# Changing a nanobody against ribosomal RNA large subunit methyltransferase H

Target, bacterial ribosomal RNA large subunit methyltransferase H: MKLTLLQIGKTKDKWLLEGISEYRKRISAFAKFDIIELPDESIKHSGNAESVKAKEASTILKYIKPEDYVILLDEQGEQKNSLEFADFLISLSERKNVVFITGGVFGVDKSIRQRANSILSLSKFTFTHRLVRLILCEQIYRALTIINNRNYHK

Starting nanobody, numbered sequentially along its chain: QVQLQESGGGLVQAGGSLRLSCAASGNSFSLKALGWYRQAPGKEREFVAGISAIGRTKYADSVKGRFTISRDNAKNTVYLQMNSLKPEDTAVYYCAVDRGGTKWTVGNVDYWGQGTQVTVSS

A model of the two together, with the target as the first chain:
């Protein structure tokens, strides 16, 4: 199984980088996991949030291949508990590439929602876009431990 | 490609029990979600019970508390224990591989078994 996190912007906070690095290392025992940082768009150059989202979507869509299974992280998506998420990931085990997308500061353009094969919400709570990256990495690791019958989830 | 072989059907009196088995051929059984569906004469095929790859179960409301689904990954087999059988449980029972183990609909089934008849007499 190959998993990719496609994120808009860099994670610059040292404590987030350390946490993401830890879960990336743990995930590597079960799956190939790549994190791809795409350029974010400055509101100063684009003028408004919708223009920022549109340019970021253009960049995302150029990176995504037609055969990729795309999971968009979005507050309006379907919520899953940890067991449901594990079943969801294992159902994708025969896919060549599973791509998680986290948007930029303003979220994502509708074209990304239209491309997504699934739209997932991590929580009814709102998190910063950079913190979502760490939470997602931990949740991916948790799901993989459930799939592989490891003593992490409980 | 997966082949599914049901067994254990038959005639039983109301209140009785049957245990259906479904042996699966092919690779990656432990990664598959499997379920039981049934079709009574003149009716559409309907979901009965499902078990996901990680062992989560779901039951149709009409069978909750009476039927139990289980799996044995070492034997590539899924089971349906049917207790307190009623005449309305009379149907052909089909083993199925479900695409994701989350929706449990006929449209999400990748492979069907041949079916086994269950007849519950009063």
């Amino acid at each position: 199984m190959k998993l990719t996190l496609l994120q808009i912007g860099k994670t610059k906070d040292k404590w987030l980088l350390e946490g993401i690095s830890e879960y990336r290392k743990r995930i590597s025992a079960f799956a190939k996991f790549d994190i791809i940082e795409l350029p974010d768009e400055s509101i100063k150059h684009s003028g408004n949030a919708e223009s920022v989202k549109a340019k970021e979507a253009s960049t995302i869509l150029k990176y995504i291949k037609p055969e990729d299974y795309v999971i968009l992280l979005d507050e309006q998506g379907e919520q899953k508990n940890s067991l449901e998420f594990a079943d969801f990931l294992i159902s994708l085990s025969e896919r060549k590439n599973v791509v998680f997308i986290t948007g930029g500061v303003f979220g994502v353009d509708k074209s990304i929602r239209q491309r997504a094969n699934s739209i997932l919400s991590l929580s009814k709570f709102t998190f910063t876009h950079r913190l979502v990256r760490l939470i997602l990495c931990e949740q991916i690791y948790r799901a993989l431990t459930i799939i592989n019958n490891r003593n992490y989830h409980k | 490609q997966v082949q599914l072989q049901e067994s254990g059907g038959g005639l039983v009196q109301a209140g009785g029990s049957l245990r259906l088995s479904c042996a699966a051929s092919g690779n990656s059984f432990s990664l598959k979600a499997l379920g039981w569906y049934r079709q009574a004469p003149g009716k559409e095929r309907e979901f009965v019970a499902g078990i996901s790859a990680i062992g989560r179960t779901k039951y149709a409301d009409s069978v909750k508390g009476r039927f139990t689904i289980s799996r044995d990954n070492a034997k590539n087999t899924v089971y349906l224990q049917m207790n307190s059988l009623k005449p309305e449980d009379t149907a052909v029972y089909y083993c199925a591989v479900d695409r994701g183990g989350t929706k449990w609909t006929v449209g999400n089934v990748d492979y069907w078994g041949q079916g086994t008849q269950v007849t519950v007499s009063s």

Every structure and binding effect described here comes from computation rather than experiment.

## S to R at position 28

If the binder's S28 becomes R, predicted binding stays level with the reference, the best design so far. Neither side chain holds a steady target contact from this CDR1 position, so the starting design stays.

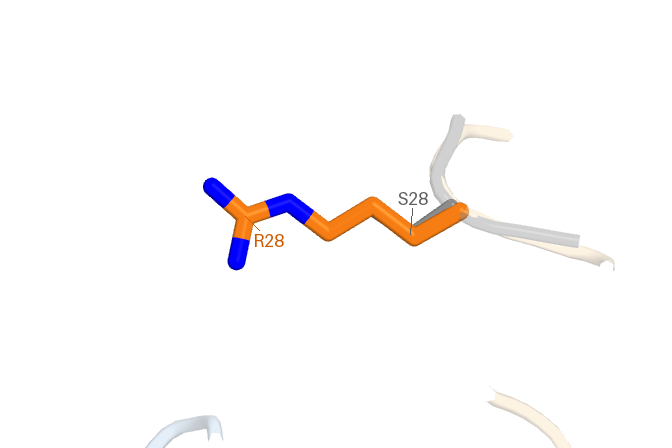
S to R at position 28, old side chain gray and new orange, with no target residue (blue in other close-ups) near enough to draw. Only one of the repeated predictions is pictured each time, with dashes for its possible hydrogen bonds; the text follows the consensus of the predictions, so the two can differ.

## S to F at position 30

Introducing F at position 30 in CDR1 sharply lowers predicted binding. S30 only grazes the target's I90, and with F the model finds no reliable pose. The ring may be too bulky here.

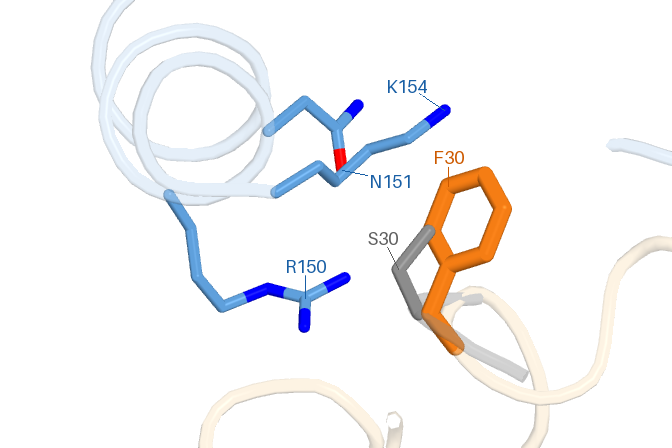
S to F at position 30, with target residues R150, N151 and K154.

## I to T at position 54

With T at position 54 in CDR2, the binder is predicted to associate about as readily as the reference. T keeps I54's packing on the target's L83 and D87 and adds hydrogen bonds to D87, but loses target I147. The binder's A53 also leaves target I90. Polar gains seem to offset lost packing, and I54 stays.

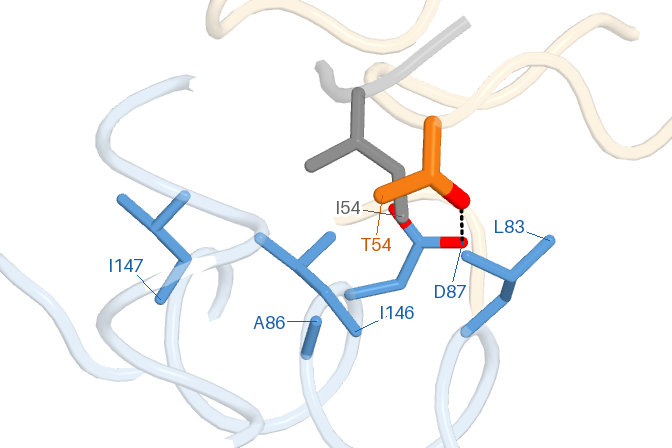
I to T at position 54, with target residues L83, A86, D87, I146 and I147.

## L to F at position 31, S to G at position 52

This candidate, with F31 in CDR1 and G52 in CDR2, is predicted to bind far more weakly and has no trustworthy pose. In the reference, L31 rests on the target's I90 and S52 hydrogen-bonds to its D87. Either added bulk or the missing hydroxyl could be responsible.

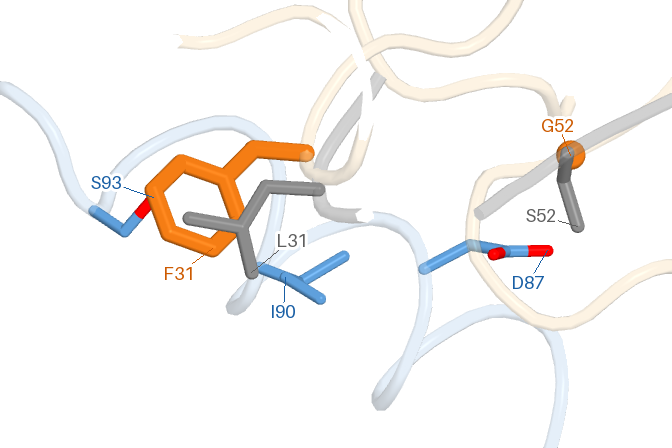
L to F at position 31 and S to G at position 52, with target residues D87, I90 and S93.

## L to V at position 31, K to Y at position 32

Once V31 and Y32 are placed in CDR1, the modelled grip is about unchanged. V still packs against the target's I90, while Y only brushes the target's E94, where K32 forms a salt bridge. That bridge appears dispensable, but the reference stands.

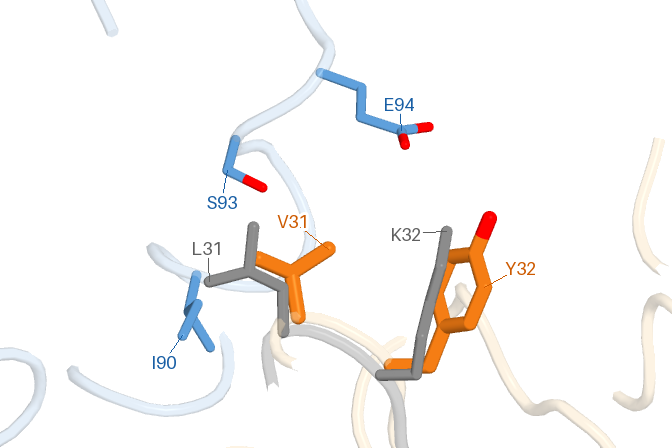
L to V at position 31 and K to Y at position 32, with target residues I90, S93 and E94.

## L to V at position 31, R to Y at position 56

As for V31 paired with Y56 in CDR2, predicted binding is far looser, with no dependable pose. R56 lies against the target's L83 and forms a salt bridge with its D87, which uncharged Y cannot do. Since the previous candidate tolerates V31, suspicion falls on Y56.

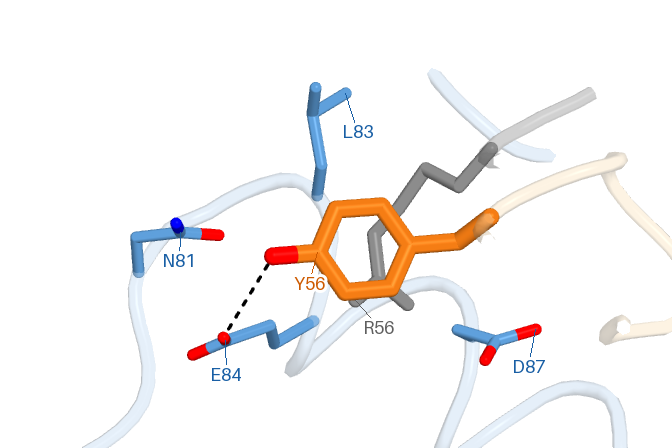
R to Y at position 56, with target residues N81, L83, E84 and D87.

## L to G at position 31

If L31 becomes G, predicted binding drops steeply and no convincing pose remains. G has no side chain to cover the target's I90, as L and V do, and may also loosen the loop.

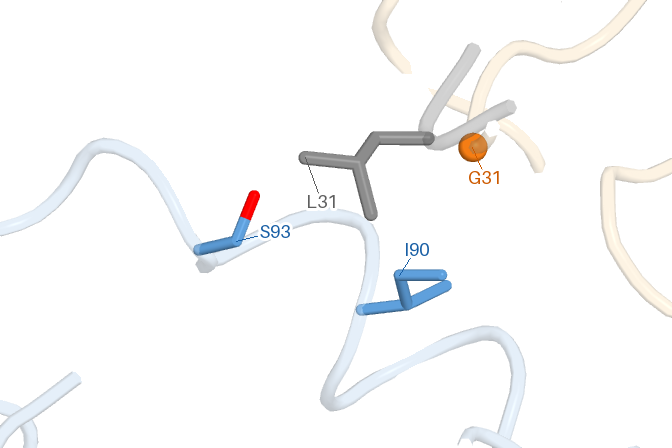
L to G at position 31, with target residues I90 and S93.

## G to D at position 100

Introducing D at position 100 in CDR3 raises predicted binding, making this candidate the reference. G100 skims the target's D87 and S91, and D adds only a light touch on its F88. The gains lie elsewhere: the binder's A53 makes a backbone hydrogen bond to target D87, and its K103 forms a salt bridge with target E78. D may help by restraining a flexible loop.

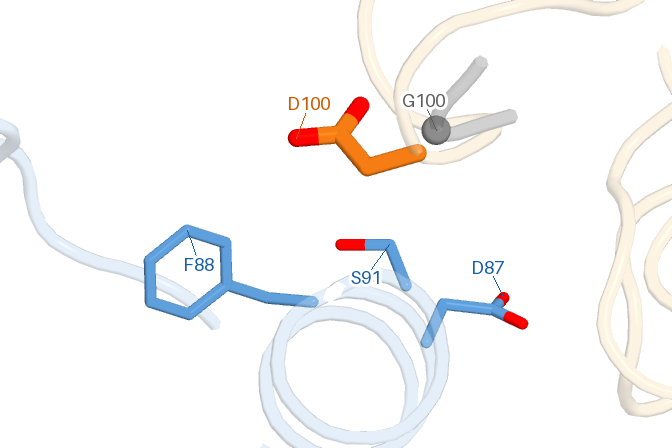
G to D at position 100, with target residues D87, F88 and S91.

## T to N at position 102

With N at position 102 in CDR3, the binder is expected to associate less readily. T102 packs against the target's E84, whereas N only grazes K80, E84 and F88. The binder's A53 also loses its backbone hydrogen bond. Trading one firm contact for several faint ones may explain the decline, and T102 stays.

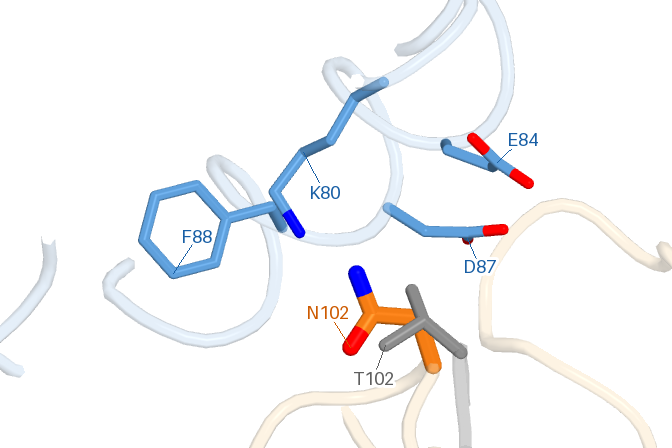
T to N at position 102, with target residues K80, E84, D87 and F88.

## I to L at position 54, T to N at position 102

Built with both L54 and N102, this candidate is the stronger predicted binder and becomes the reference. L keeps a backbone hydrogen bond to the target's D87 and packs on it, but trades target L83 for A86, I90 and I146. N102 now packs on target E84 and hydrogen-bonds to its backbone, while the binder's D100 settles against target F88.

Since N102 alone lowers predicted binding, L54 probably drives the gain, by itself or together with N102. Branching farther from the backbone than I, L may fit this hydrophobic patch better.

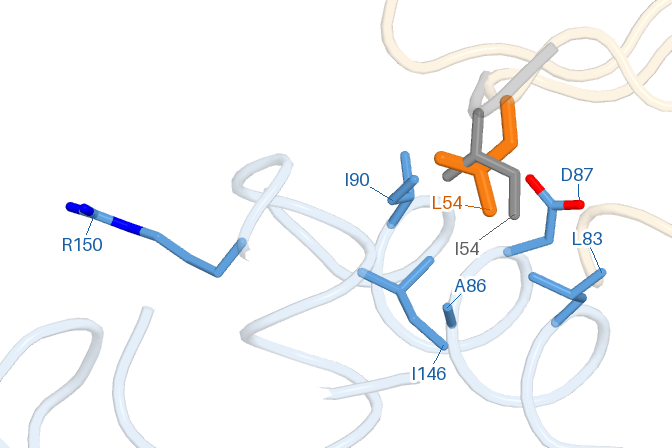
I to L at position 54, with target residues L83, A86, D87, I90, I146 and R150.

## R to W at position 56, N to D at position 102

Once W56 and D102 are in place, the predicted grip is far looser and the pose uncertain. W cannot replace R56's salt bridge to the target's D87, and D puts a negative charge where N102 meets the target's acidic E84. Either could be costly.

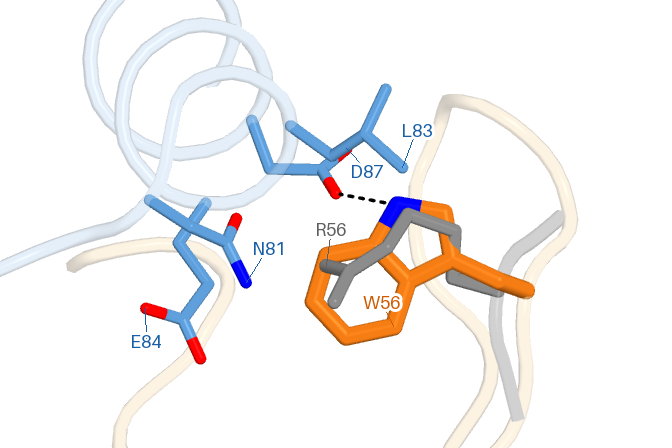
R to W at position 56, with target residues N81, L83, E84 and D87.

## R to H at position 56

For H alone at position 56, predicted binding is much weaker. Shorter and mostly uncharged, H just reaches the target's D87, losing both the salt bridge and the packing on target L83. A new hydrogen bond from the binder's N102 to target K80 does not compensate. This single change suggests that R's reach and charge matter.

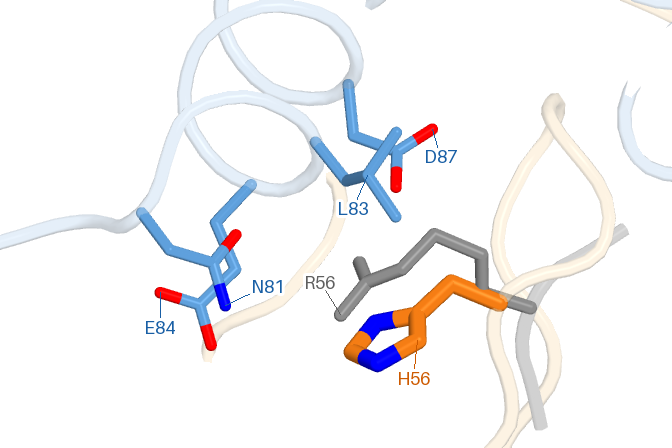
R to H at position 56, with target residues N81, L83, E84 and D87.

## A to I at position 53, D to L at position 100

If A53 in CDR2 becomes I and D100 becomes L, predicted binding falls sharply, with no reliable pose. A53 sits against the target's I90 and makes a backbone hydrogen bond to its D87, while D100 rests on its F88. I may crowd that fit, or L may reshape CDR3.

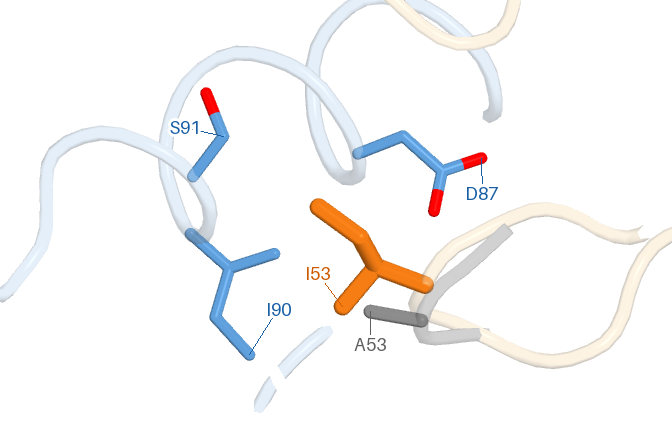
A to I at position 53, with target residues D87, I90 and S91.

## S to K at position 52, R to G at position 56

Introducing K52 and G56 greatly lowers predicted binding and leaves the pose unresolved. Both S52's hydroxyl and R56's charged tip, partners of the target's D87, are removed. A positive charge at 52 apparently cannot stand in for them.

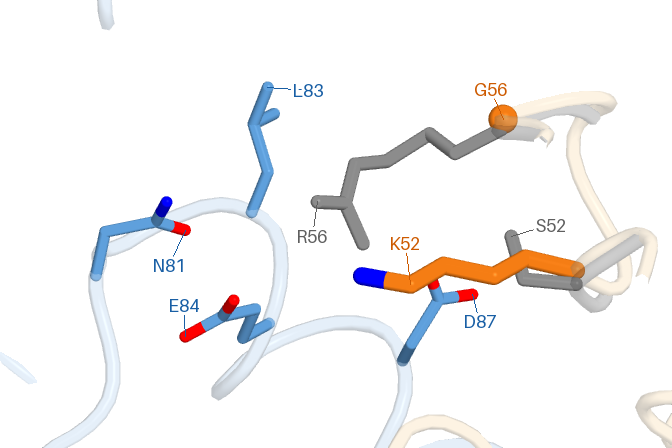
S to K at position 52 and R to G at position 56, laid onto the earlier design's pose, with target residues N81, L83, E84 and D87.

## L to Y at position 54, G to R at position 101

With Y54 in CDR2 and R101 in CDR3, the binder is predicted to associate far less readily, without a credible pose. Y may overfill L54's place among the target's A86, I90 and I146. R may equally lack room where G101 skims the target's D87 and S91.

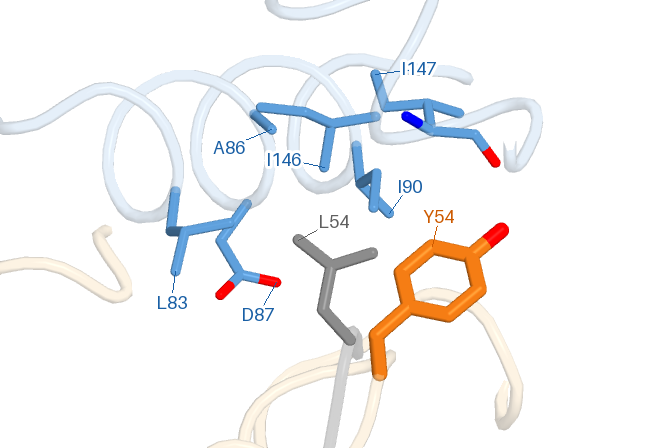
L to Y at position 54, laid onto the earlier design's pose, with target residues L83, A86, D87, I90, I146 and I147.

## N to Y at position 102

Built from the reference, the Y102 candidate is the stronger predicted binder and is kept. Y gives up N's hydrogen bond to the backbone of target E84, but packs on the target's K80, E84 and F88 and hydrogen-bonds to its E78 and K80. A broad ring with a polar tip seems well suited to this mix of aromatic and charged residues.

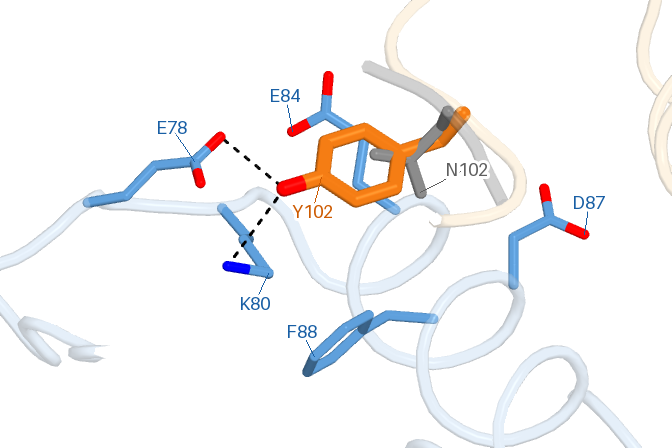
N to Y at position 102, with target residues E78, K80, E84, D87 and F88.

## The resulting design and the target's preferences

The best design carries I to L at position 54, G to D at position 100 and T to Y at position 102. It has a confidently modelled interface and is predicted to bind far better than the start.

Final sequence: QVQLQESGGGLVQAGGSLRLSCAASGNSFSLKALGWYRQAPGKEREFVAGISALGRTKYADSVKGRFTISRDNAKNTVYLQMNSLKPEDTAVYYCAVDRDGYKWTVGNVDYWGQGTQVTVSS

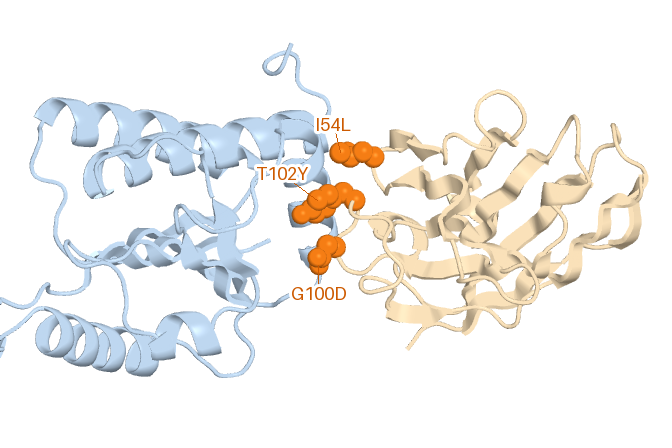
The final complex, target pale blue and binder pale orange, with side chains that differ from the start as orange spheres.

The predictions favor a binder that surrounds the target's helical D87, with a hydroxyl from S52, a backbone hydrogen bond from L54 and a salt bridge from R56. Around the target's I90 they favor modest aliphatic side chains: L or V at 31, A at 53 and L at 54. In CDR3 they favor D100 and Y102 against the target's F88, with Y102 also reaching target loop residues E78 and K80, and K103 pairing with E78.

They argue against replacing R56, stripping the side chain from 31 or placing F at 30. Larger residues at 31, 52, 53, 54 and 101 also look risky, though each appears only alongside another change.